A nanobody on the edge of CheW: a walk through its mutants

The surface covered here is a strand edge on the chemotaxis protein CheW from Paenibacillaceae, flanked by a short stretch of helix, the loop near the N-terminus and a neighboring strand. It is a mixed surface: greasy isoleucines and valines lie among acidic and basic side chains. CheW is an adaptor that couples bacterial chemoreceptors to the kinase CheA. The binder is a nanobody, a single antibody domain that makes contact through three loops (CDR1, CDR2 and CDR3) and, in this case, part of its framework. Everything below, structures and outcomes alike, was computed by a structure prediction model; none of it has been tested at the bench.

Target, CheW: MLLEQTQFIEFQIDQERYAFYIEDVQEIIKIQVLKQFPHAIPYVKGVINLRGQIVPVVSLRGLFHYREVEPTKDTRIIFVNHNNSIIGVIVDEVQRVASFSTIQPPPEKVGDMKGSTFVGIGVAEDGLVAIIRIGQIL
Starting nanobody: QVQLVESGGGLVQAGGSLRLSCVVSGSIPSYYRMGWYRQAPGKQRELVAAILERGSALYVDSVKGRFTISKDNAKKTVYLQMNSLKPEDTADYFCNLGPNIQSEDGVWGQGTQVTVSS

Predicted structure:
């Protein structure tokens, strides 16, 4: 059995760098029109059919209290696992598969968010990346 | 049972190209993801490229723009086109098929050696 490097899917919201663990990611697609429900929580943007499952889609900008923006050609939905369920997460752009030499504990705040919202801070050669698991932000 | 057979490795000069193939045989579940990994001597195995069910491709920075992952569902084959090869690309290359990327439950091939000389 070979040891495997821990790797992540790195993405951006408002040019800030975030990552999910790669094992949590099920699929990535371009943004598309979603079916909405009346009285939805503001960051819940609708639902989509993924592999026969009805999957809720949330705006990470909304969840992180950024200003909402219009989708661009780079806008993506990342589908992540959460307790045997799948959630779609809208992000501004997906960057790369990343690894970090060091993962530091989160500081007390990351932007306007409490540090306890994040798993840790990945240290890359060119900056810092906030590491998320969807269960900690919902 | 699922089996994976890699081919296409070899010795190539820096700047050259190789195309790796991974042929999948046996009973393949409907929802699997495929990827190419590499392991250089003394290093951990790392994912190099992955292709998701809906066709999105993901790469590590060190190969982005040089390597292209693709699949042919009719032939049950996943490819890795490697262009502009560098000595640091020298490694054993493995394909993997599993329910998740970097899953212990996945199936691995035996590997194919790529050696890039300077």
């Amino acid at each position: 059995m070979l040891l495997e490097q821990t790797q992540f899917i790195e993405f951006q919201i408002d040019q800030e760098r975030y990552a999910f663990y790669i094992e949590d990611v099920q699929e990535i697609i371009k943004i598309q029109v979603l079916k909405q429900f009346p009285h939805a929580i503001p960051y819940v943007k609708g639902v989509i059919n993924l592999r026969g499952q009805i999957v809720p889609v949330v705006s990470l900008r909304g969840l992180f209290h950024y200003r909402e923006v219009e989708p661009t050609k780079d806008t993506r939905i990342i589908f992540v696992n959460h307790n045997n369920s799948i959630i779609g997460v809208i992000v501004d752009e997906v960057q790369r598969v990343a690894s970090f030499s060091t993962i530091q504990p989160p500081p007390e705040k990351v932007g306007d968010m409490k540090g306890s919202t994040f798993v840790g801070i990945g240290v890359a050669e060119d900056g810092l990346v906030a590491i998320i698991r969807i269960g900690q932000i919902l | 049972q699922v089996q994976l057979v890699e081919s296409g490795g070899g010795l190539v000069q820096a700047g050259g190209s190789l195309r790796l193939s991974c042929v999948v045989s046996g009973s393949i579940p409907s929802y699997y993801r495929m990827g190419w990994y590499r392991q250089a001597p003394g290093k951990q195995r790392e994912l190099v490229a992955a292709i998701l069910e809906r066709g999105s491709a993901l790469y590590v920075d060190s190969v982005k723009g040089r390597f292209t992952i693709s699949k042919d569902n009719a032939k049950k084959t996943v490819y890795l086109q490697m262009n502009s090869l560098k000595p640091e690309d020298t490694a054993d290359y493995f394909c993997n098929l599993g329910p998740n990327i970097q899953s212990e439950d996945g199936v691995w091939g035996q590997g194919t050696q790529v050696t890039v000389s300077s």

Residues are numbered sequentially along each chain. In the starting model, CDR2 of the binder lay along target strand residues Gln26 to Lys30, with binder Leu52 and Leu58 on target Ile28. CDR3 reached target Ile22 and Gln26, and CDR1 sat near target Arg51. The binder's framework added two salt bridges, Arg45 with target Glu4 and Asp61 with target Arg96. Each mutant below is compared with the reference, meaning the best design so far; at first, that is the starting nanobody.

1. The first mutant carried R33K/N100I, one swap in CDR1 and one in CDR3. In the reference, the side chain of Arg33 hydrogen-bonded to target Gln26, both to its side chain and to its backbone, and lay close to the like-charged Arg51. Asn100 also hydrogen-bonded to Gln26. Predicted affinity was far lower, and the reference stayed as it was. The model was not sure how this mutant would sit, so its new contacts can't be read. One possible reason is that isoleucine has no polar group to offer Gln26, but the two swaps were not tested apart.

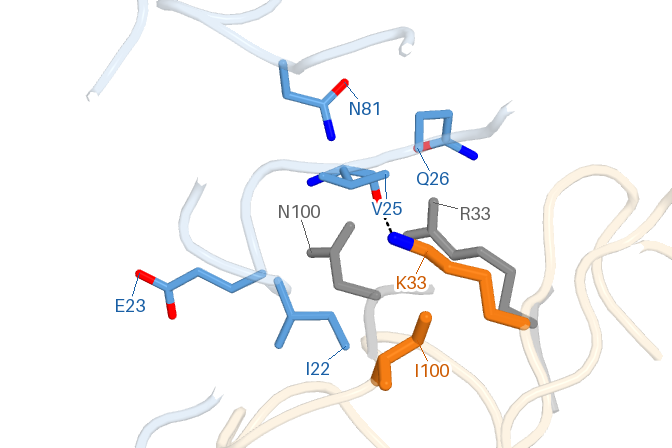
Close-up of R33K/N100I, with the old side chains in gray, the new ones in orange and target residues Ile22, Glu23, Val25, Gln26 and Asn81 in blue. Dashes in these pictures mark polar contacts in a single prediction; the text follows the consensus of the predictions, so the two can differ.

2. Next came L52F, in CDR2. Leu52 had packed against target Glu27 and Ile28. The mutant was predicted to bind far better, and it became the new reference. Phe52 lay across Val25, Gln26, Glu27 and Ile28, and the binder's Leu58 gained contact with target Val94. Arg33, by contrast, lost all its contacts with Gln26, so those were not essential to the prediction. The likely reason for the gain is size: the larger aromatic ring covers more of the strand.

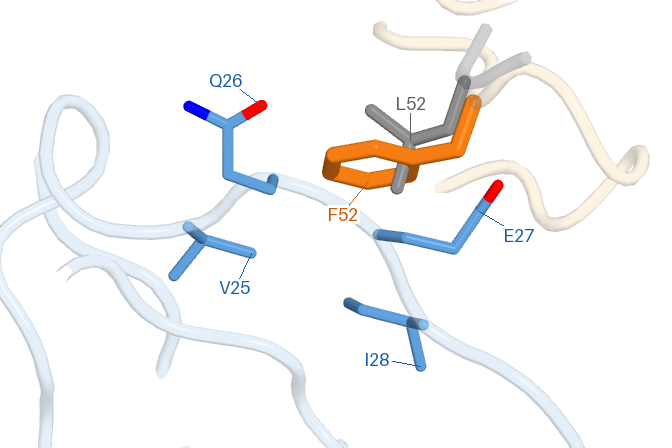
Close-up of L52F over target residues Val25, Gln26, Glu27 and Ile28.

3. Three CDR2 swaps were made together: F52L/R54S/S56I. The first returned position 52 to leucine. In the reference, Phe52 covered Val25 through Ile28. Arg54 hydrogen-bonded to Glu27 through its backbone and packed on Glu27 and Ile29, while the side chain of Ser56 hydrogen-bonded to the backbone of Ile28. Predicted affinity was higher, and all three swaps were carried forward. Leu52 now touched only Ile28. Ser54 packed on Ile29, and its side chain hydrogen-bonded to the backbone of Ile28. Ile56 rested on Ile28 and Ile29. Elsewhere, Leu58 moved from Ile9 and Val94 onto Ile28, and Gln102 came to rest on Glu23. A greasy Ile56 suits two target isoleucines, which may have helped, but no single swap can be given the credit.

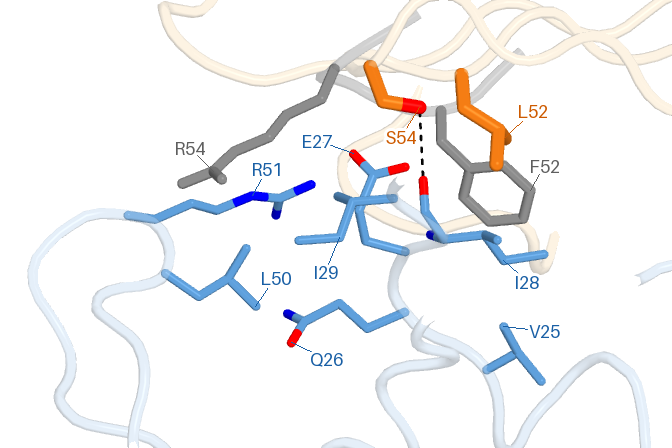
Close-up of F52L and R54S, with target residues Val25, Gln26, Glu27, Ile28, Ile29, Leu50 and Arg51.

4. The fourth mutant had one swap, S103T, in CDR3. Ser103 hydrogen-bonded to target Glu4. Predicted affinity was about the same, so the reference kept its serine. Thr103 made the same hydrogen bond. In CDR2, Leu52 picked up contact with Glu27, and the backbone of Ser54 hydrogen-bonded to that residue. Threonine keeps serine's hydroxyl group and adds only a methyl, which probably explains the small effect.

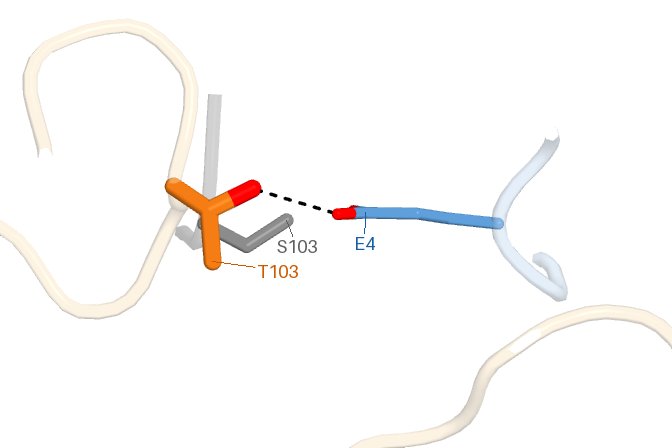
Close-up of S103T beside target Glu4.

5. S54V/L58M/I101L combined two swaps in CDR2 with one in CDR3. In the reference, Ser54 hydrogen-bonded to the backbone of Ile28 and packed on Ile29, Leu58 sat on Ile28, and Ile101 nestled against Ile22, Val25 and Ile28. This mutant was predicted to bind far worse and was not kept. Its placement was too uncertain for new contacts to be described. Valine can't make the hydrogen bond that the side chain of Ser54 made, which may be part of the reason, but the three swaps were never separated.

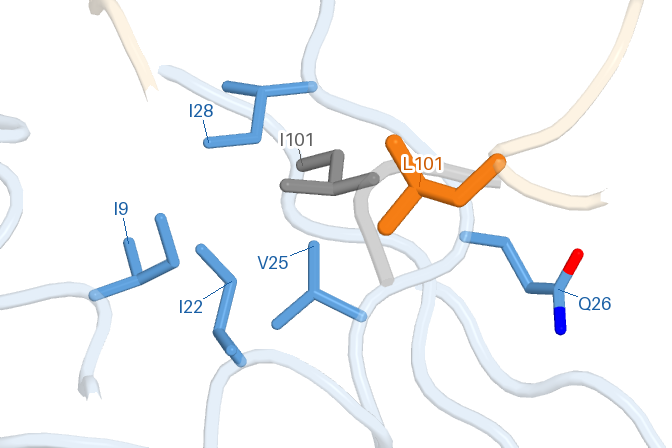
Close-up of I101L, with target residues Ile9, Ile22, Val25, Gln26 and Ile28.

6. Y31F/E53S changed CDR1 and CDR2. Tyr31 packed on target Arg51. Glu53 formed a salt bridge with Arg51, though it also sat near the like-charged Glu27. Predicted affinity was far lower, and the reference was unchanged. Phe31 still lay on Arg51, but Ser53 made hardly any contact with Glu27 or Arg51. CDR3 loosened as well: Ile101 left Ile22, Gln102 left Glu23, and Ser103 lost its hydrogen bond to Glu4. This broad loss of contacts is the likeliest reason, with the share of each swap unknown.

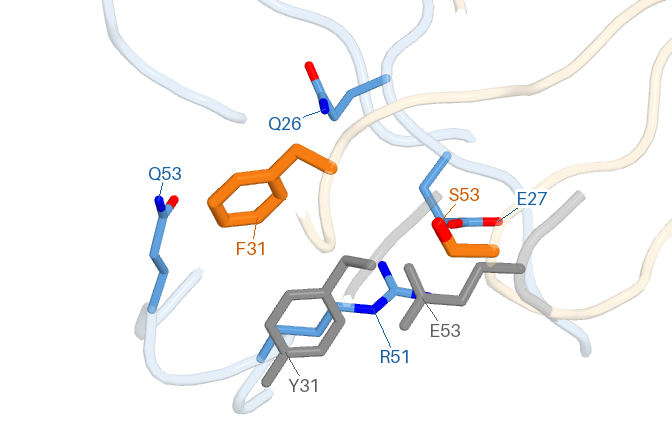
Close-up of Y31F/E53S, with target residues Gln26, Glu27, Arg51 and Gln53.

7. L52G was a single swap at a position already seen twice. Leu52 packed on target Ile28. The mutant was predicted to bind far worse, and leucine stayed in the reference. Gly52 made only a slight approach to Glu27, and Leu58 shifted from Ile28 to Val94. Glycine has no side chain with which to cover Ile28, and that is the probable cause.

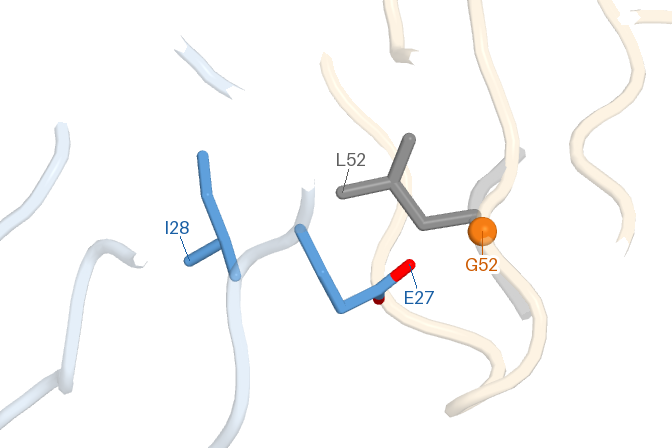
Close-up of L52G, with target residues Glu27 and Ile28.

8. Y31L/L58K again paired CDR1 with CDR2. Tyr31 packed on Arg51, and Leu58 packed on Ile28. Predicted affinity fell by a large margin, and neither swap was carried forward. The model settled on no reliable placement, so nothing firm can be said about new contacts. Lysine would bring a positive charge to a spot where leucine met a greasy isoleucine, a plausible reason for the loss, though the change at Tyr31 may also have contributed.

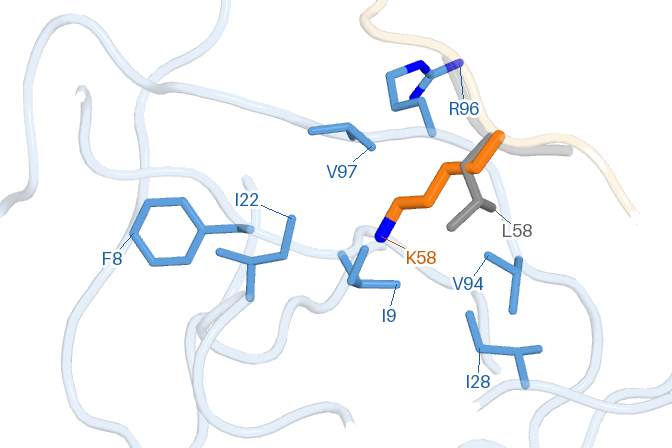
Close-up of L58K, laid onto the earlier design's pose, with target residues Phe8, Ile9, Ile22, Ile28, Val94, Arg96 and Val97.

9. I101L/Q102R changed two neighbors in CDR3. Ile101 packed on target Ile22, Val25 and Ile28, and Gln102 lay against Glu23. The mutant was predicted to bind better, and both swaps entered the reference. Leu101 now packed on Ile9, Ile22 and Val25, with a backbone-to-backbone hydrogen bond to Val25. Arg102 stayed against Glu23. The backbones of Glu53 and Pro99 gained hydrogen bonds to Glu27 and Gln26, respectively, while the salt bridge between Glu53 and Arg51 disappeared. A positive arginine suits the acidic Glu23, which may account for part of the gain; the pair was not split. I101L had also been present in the fifth mutant, so its company evidently matters.

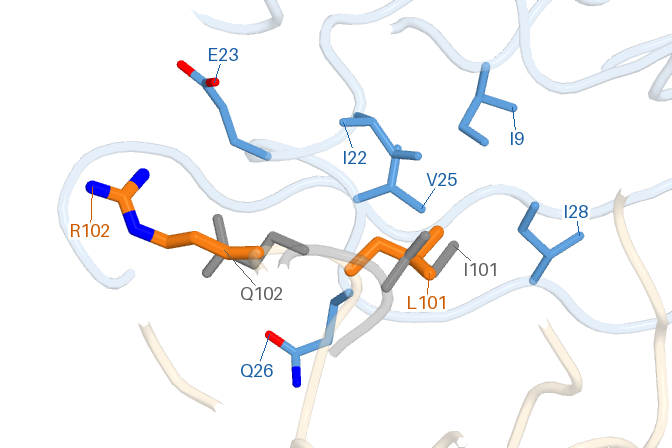
Close-up of I101L/Q102R, with target residues Ile9, Ile22, Glu23, Val25, Gln26 and Ile28.

10. S54G/P99I touched CDR2 and CDR3. In the new reference, the side chain of Ser54 hydrogen-bonded to Glu27 and to the backbone of Ile28, and it packed on Ile29. The backbone of Pro99 hydrogen-bonded to Gln26 and Arg51. Predicted affinity was far lower, so serine and proline remained. Gly54 kept only a faint contact with Glu27, and Ile99 kept its bond to Gln26 but not the one to Arg51. Leu58 also came away from Ile28. Glycine lacks serine's hydroxyl, a likely contributor, although P99I can't be ruled out.

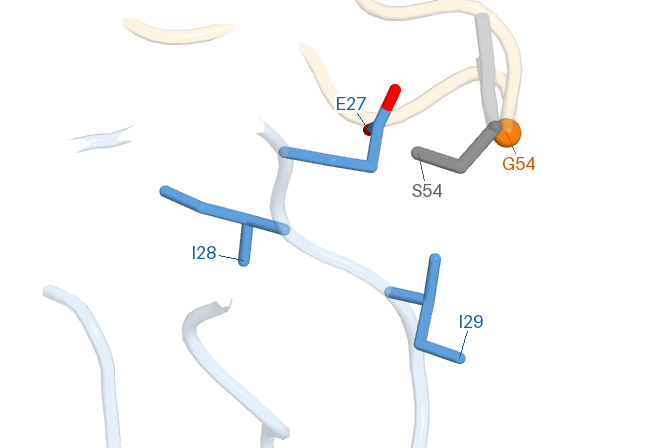
Close-up of S54G, with target residues Glu27, Ile28 and Ile29.

11. I56V was a small trim in CDR2. Ile56 packed on target Ile28 and Ile29. There was essentially no change in predicted affinity, and isoleucine was retained. Val56 touched Ile28 but no longer Ile29. Valine is slightly smaller yet just as greasy, which probably explains why so little changed.

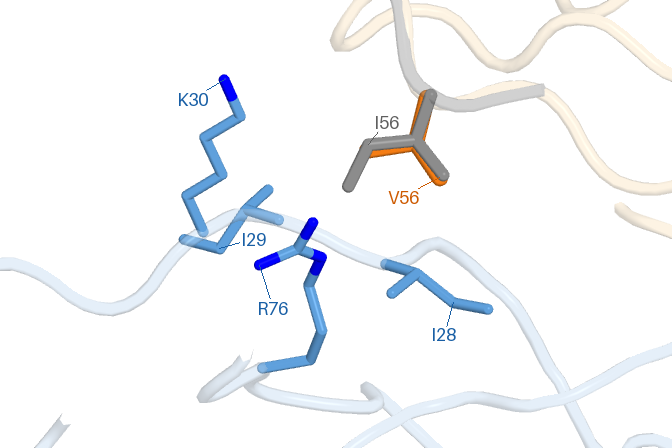
Close-up of I56V, with target residues Ile28, Ile29, Lys30 and Arg76.

12. Y31W/I56Y/L58K brought three swaps at once. Tyr31 packed on Arg51, Ile56 on Ile28 and Ile29, and Leu58 on Ile28. This mutant was predicted to bind far worse, leaving the reference as it was. Once more the model had no trustworthy placement to show. As in the eighth mutant, a charged lysine replaced a leucine that met Ile28, which may have hurt; the other two swaps remain possible causes.

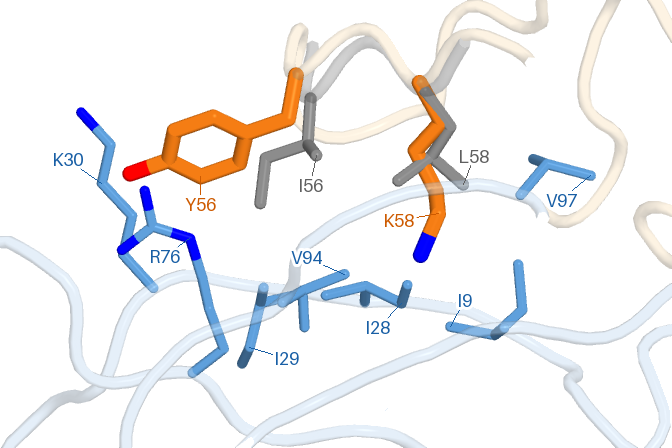
Close-up of I56Y and L58K, laid onto the earlier design's pose, with target residues Ile9, Ile28, Ile29, Lys30, Arg76, Val94 and Val97.

13. E53R reversed a charge in CDR2. In the reference, Glu53 contacted the target through a backbone hydrogen bond to Glu27. Predicted affinity was lower, though not drastically, and glutamate stayed. Arg53 packed against target Arg51, and the backbone bond to Glu27 was gone. So were both backbone hydrogen bonds from Pro99, to Gln26 and Arg51. Two positive arginines side by side repel each other, the simplest explanation for the loss.

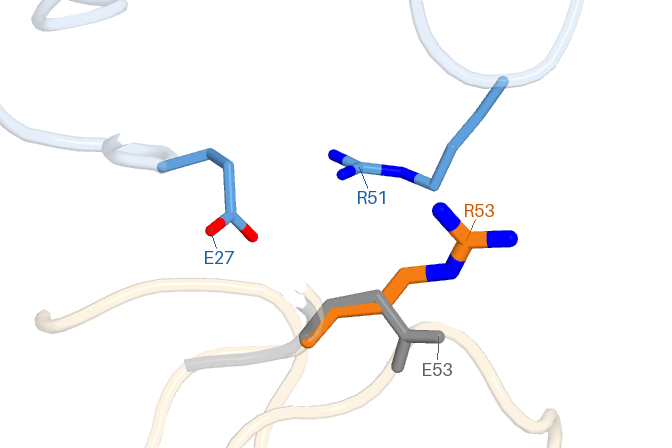
Close-up of E53R, with target residues Glu27 and Arg51.

14. L101Y/S103D returned to CDR3. Leu101 packed on Ile9, Ile22 and Val25 and shared a backbone-to-backbone hydrogen bond with Val25, while Ser103 hydrogen-bonded to Glu4. The result was a far lower predicted affinity, and neither swap was adopted. Tyr101 kept only Ile22, and Asp103 held no lasting contact with the target. In CDR2, Ser54 lost Ile29 and Leu58 lost Ile28. A negative aspartate is a poor neighbor for the acidic Glu4, one probable factor, but the pair can't be untangled.

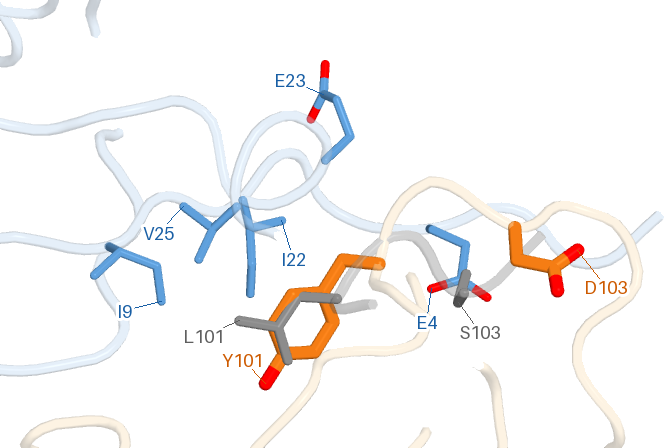
Close-up of L101Y/S103D, with target residues Glu4, Ile9, Ile22, Glu23 and Val25.

15. Y59F removed a single hydroxyl group at the end of CDR2. Tyr59 met the target through a backbone-to-backbone hydrogen bond with Val97. The mutant was predicted to bind about as well as the reference, which kept its tyrosine. Phe59 preserved that bond, although the backbone of Glu53 lost its own to Glu27. Since position 59 makes its contact through the backbone, the missing hydroxyl probably mattered little.

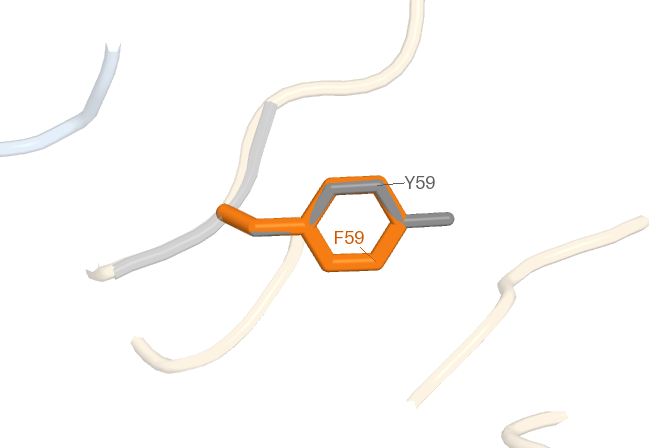
Close-up of Y59F, where no target residue is close enough to be drawn.

16. N100P was a single swap in CDR3. Asn100 packed on target Gln26. The mutant was predicted to bind far worse, and asparagine stayed. Pro100 only brushed Glu23 and Val25. Pro99 lost its backbone hydrogen bonds to Gln26 and Arg51, and Ser54 lost Ile29, even though Glu53 regained its salt bridge with Arg51. Proline is rigid and lacks asparagine's polar side chain, so it may have disturbed this part of the loop.

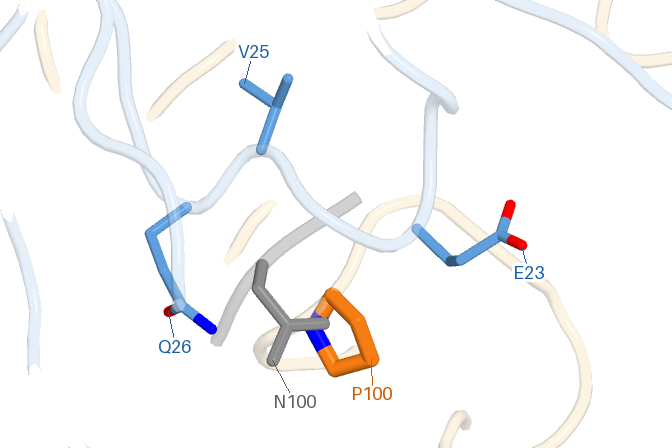
Close-up of N100P, with target residues Glu23, Val25 and Gln26.

The best design overall was the ninth mutant. It differs from the starting nanobody by R54S/S56I/I101L/Q102R, with position 52 back at its original leucine, and its predicted affinity is far higher than the start's.

Final nanobody: QVQLVESGGGLVQAGGSLRLSCVVSGSIPSYYRMGWYRQAPGKQRELVAAILESGIALYVDSVKGRFTISKDNAKKTVYLQMNSLKPEDTADYFCNLGPNLRSEDGVWGQGTQVTVSS

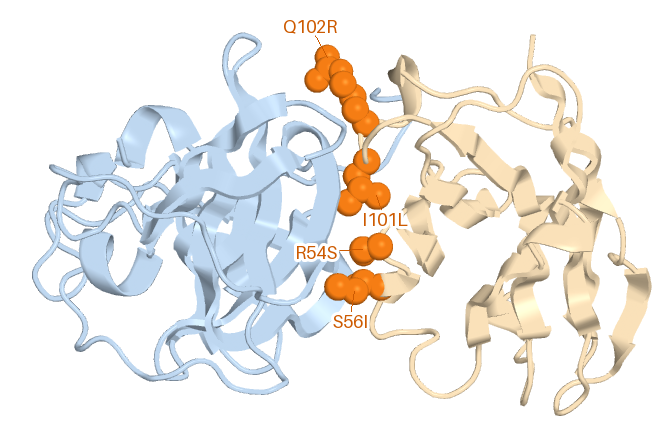
The whole final complex, with the target in pale blue, the binder in pale orange and the side chains that differ from the start as orange spheres.

What does this target want from a binder? The predictions favor a greasy CDR2 over target Ile28 and Ile29. Position 52 needs a side chain with bulk: leucine and phenylalanine both served, while glycine alone cost a great deal. Position 56 accepts isoleucine or valine equally. Leucine is the safe choice at 58, since mutants with methionine or lysine there did far worse, though always alongside other swaps. Serine fits position 54, where it can hydrogen-bond to the strand; valine and glycine appeared only in losing combinations.

At position 53, arginine is best avoided near target Arg51. Glutamate did better, yet its salt bridge with Arg51 is not required, as the best design lacks it.

In CDR3, the predictions favor leucine at 101 against Ile9, Ile22 and Val25, and arginine at 102 beside Glu23, though these two were gained together. Asparagine should stay at 100, where proline alone was costly. A small hydroxyl side chain, serine or threonine, suits position 103 near Glu4, while an acidic one is a doubtful choice there.

Some positions remain open. Replacements for Tyr31 were tried only in company, so its own worth is unknown. Tyr59 can be phenylalanine at no predicted cost. The framework contacts, including the salt bridges of Arg45 with Glu4 and Asp61 with Arg96, were never varied; keeping them is sensible, but their value is untested even in the model.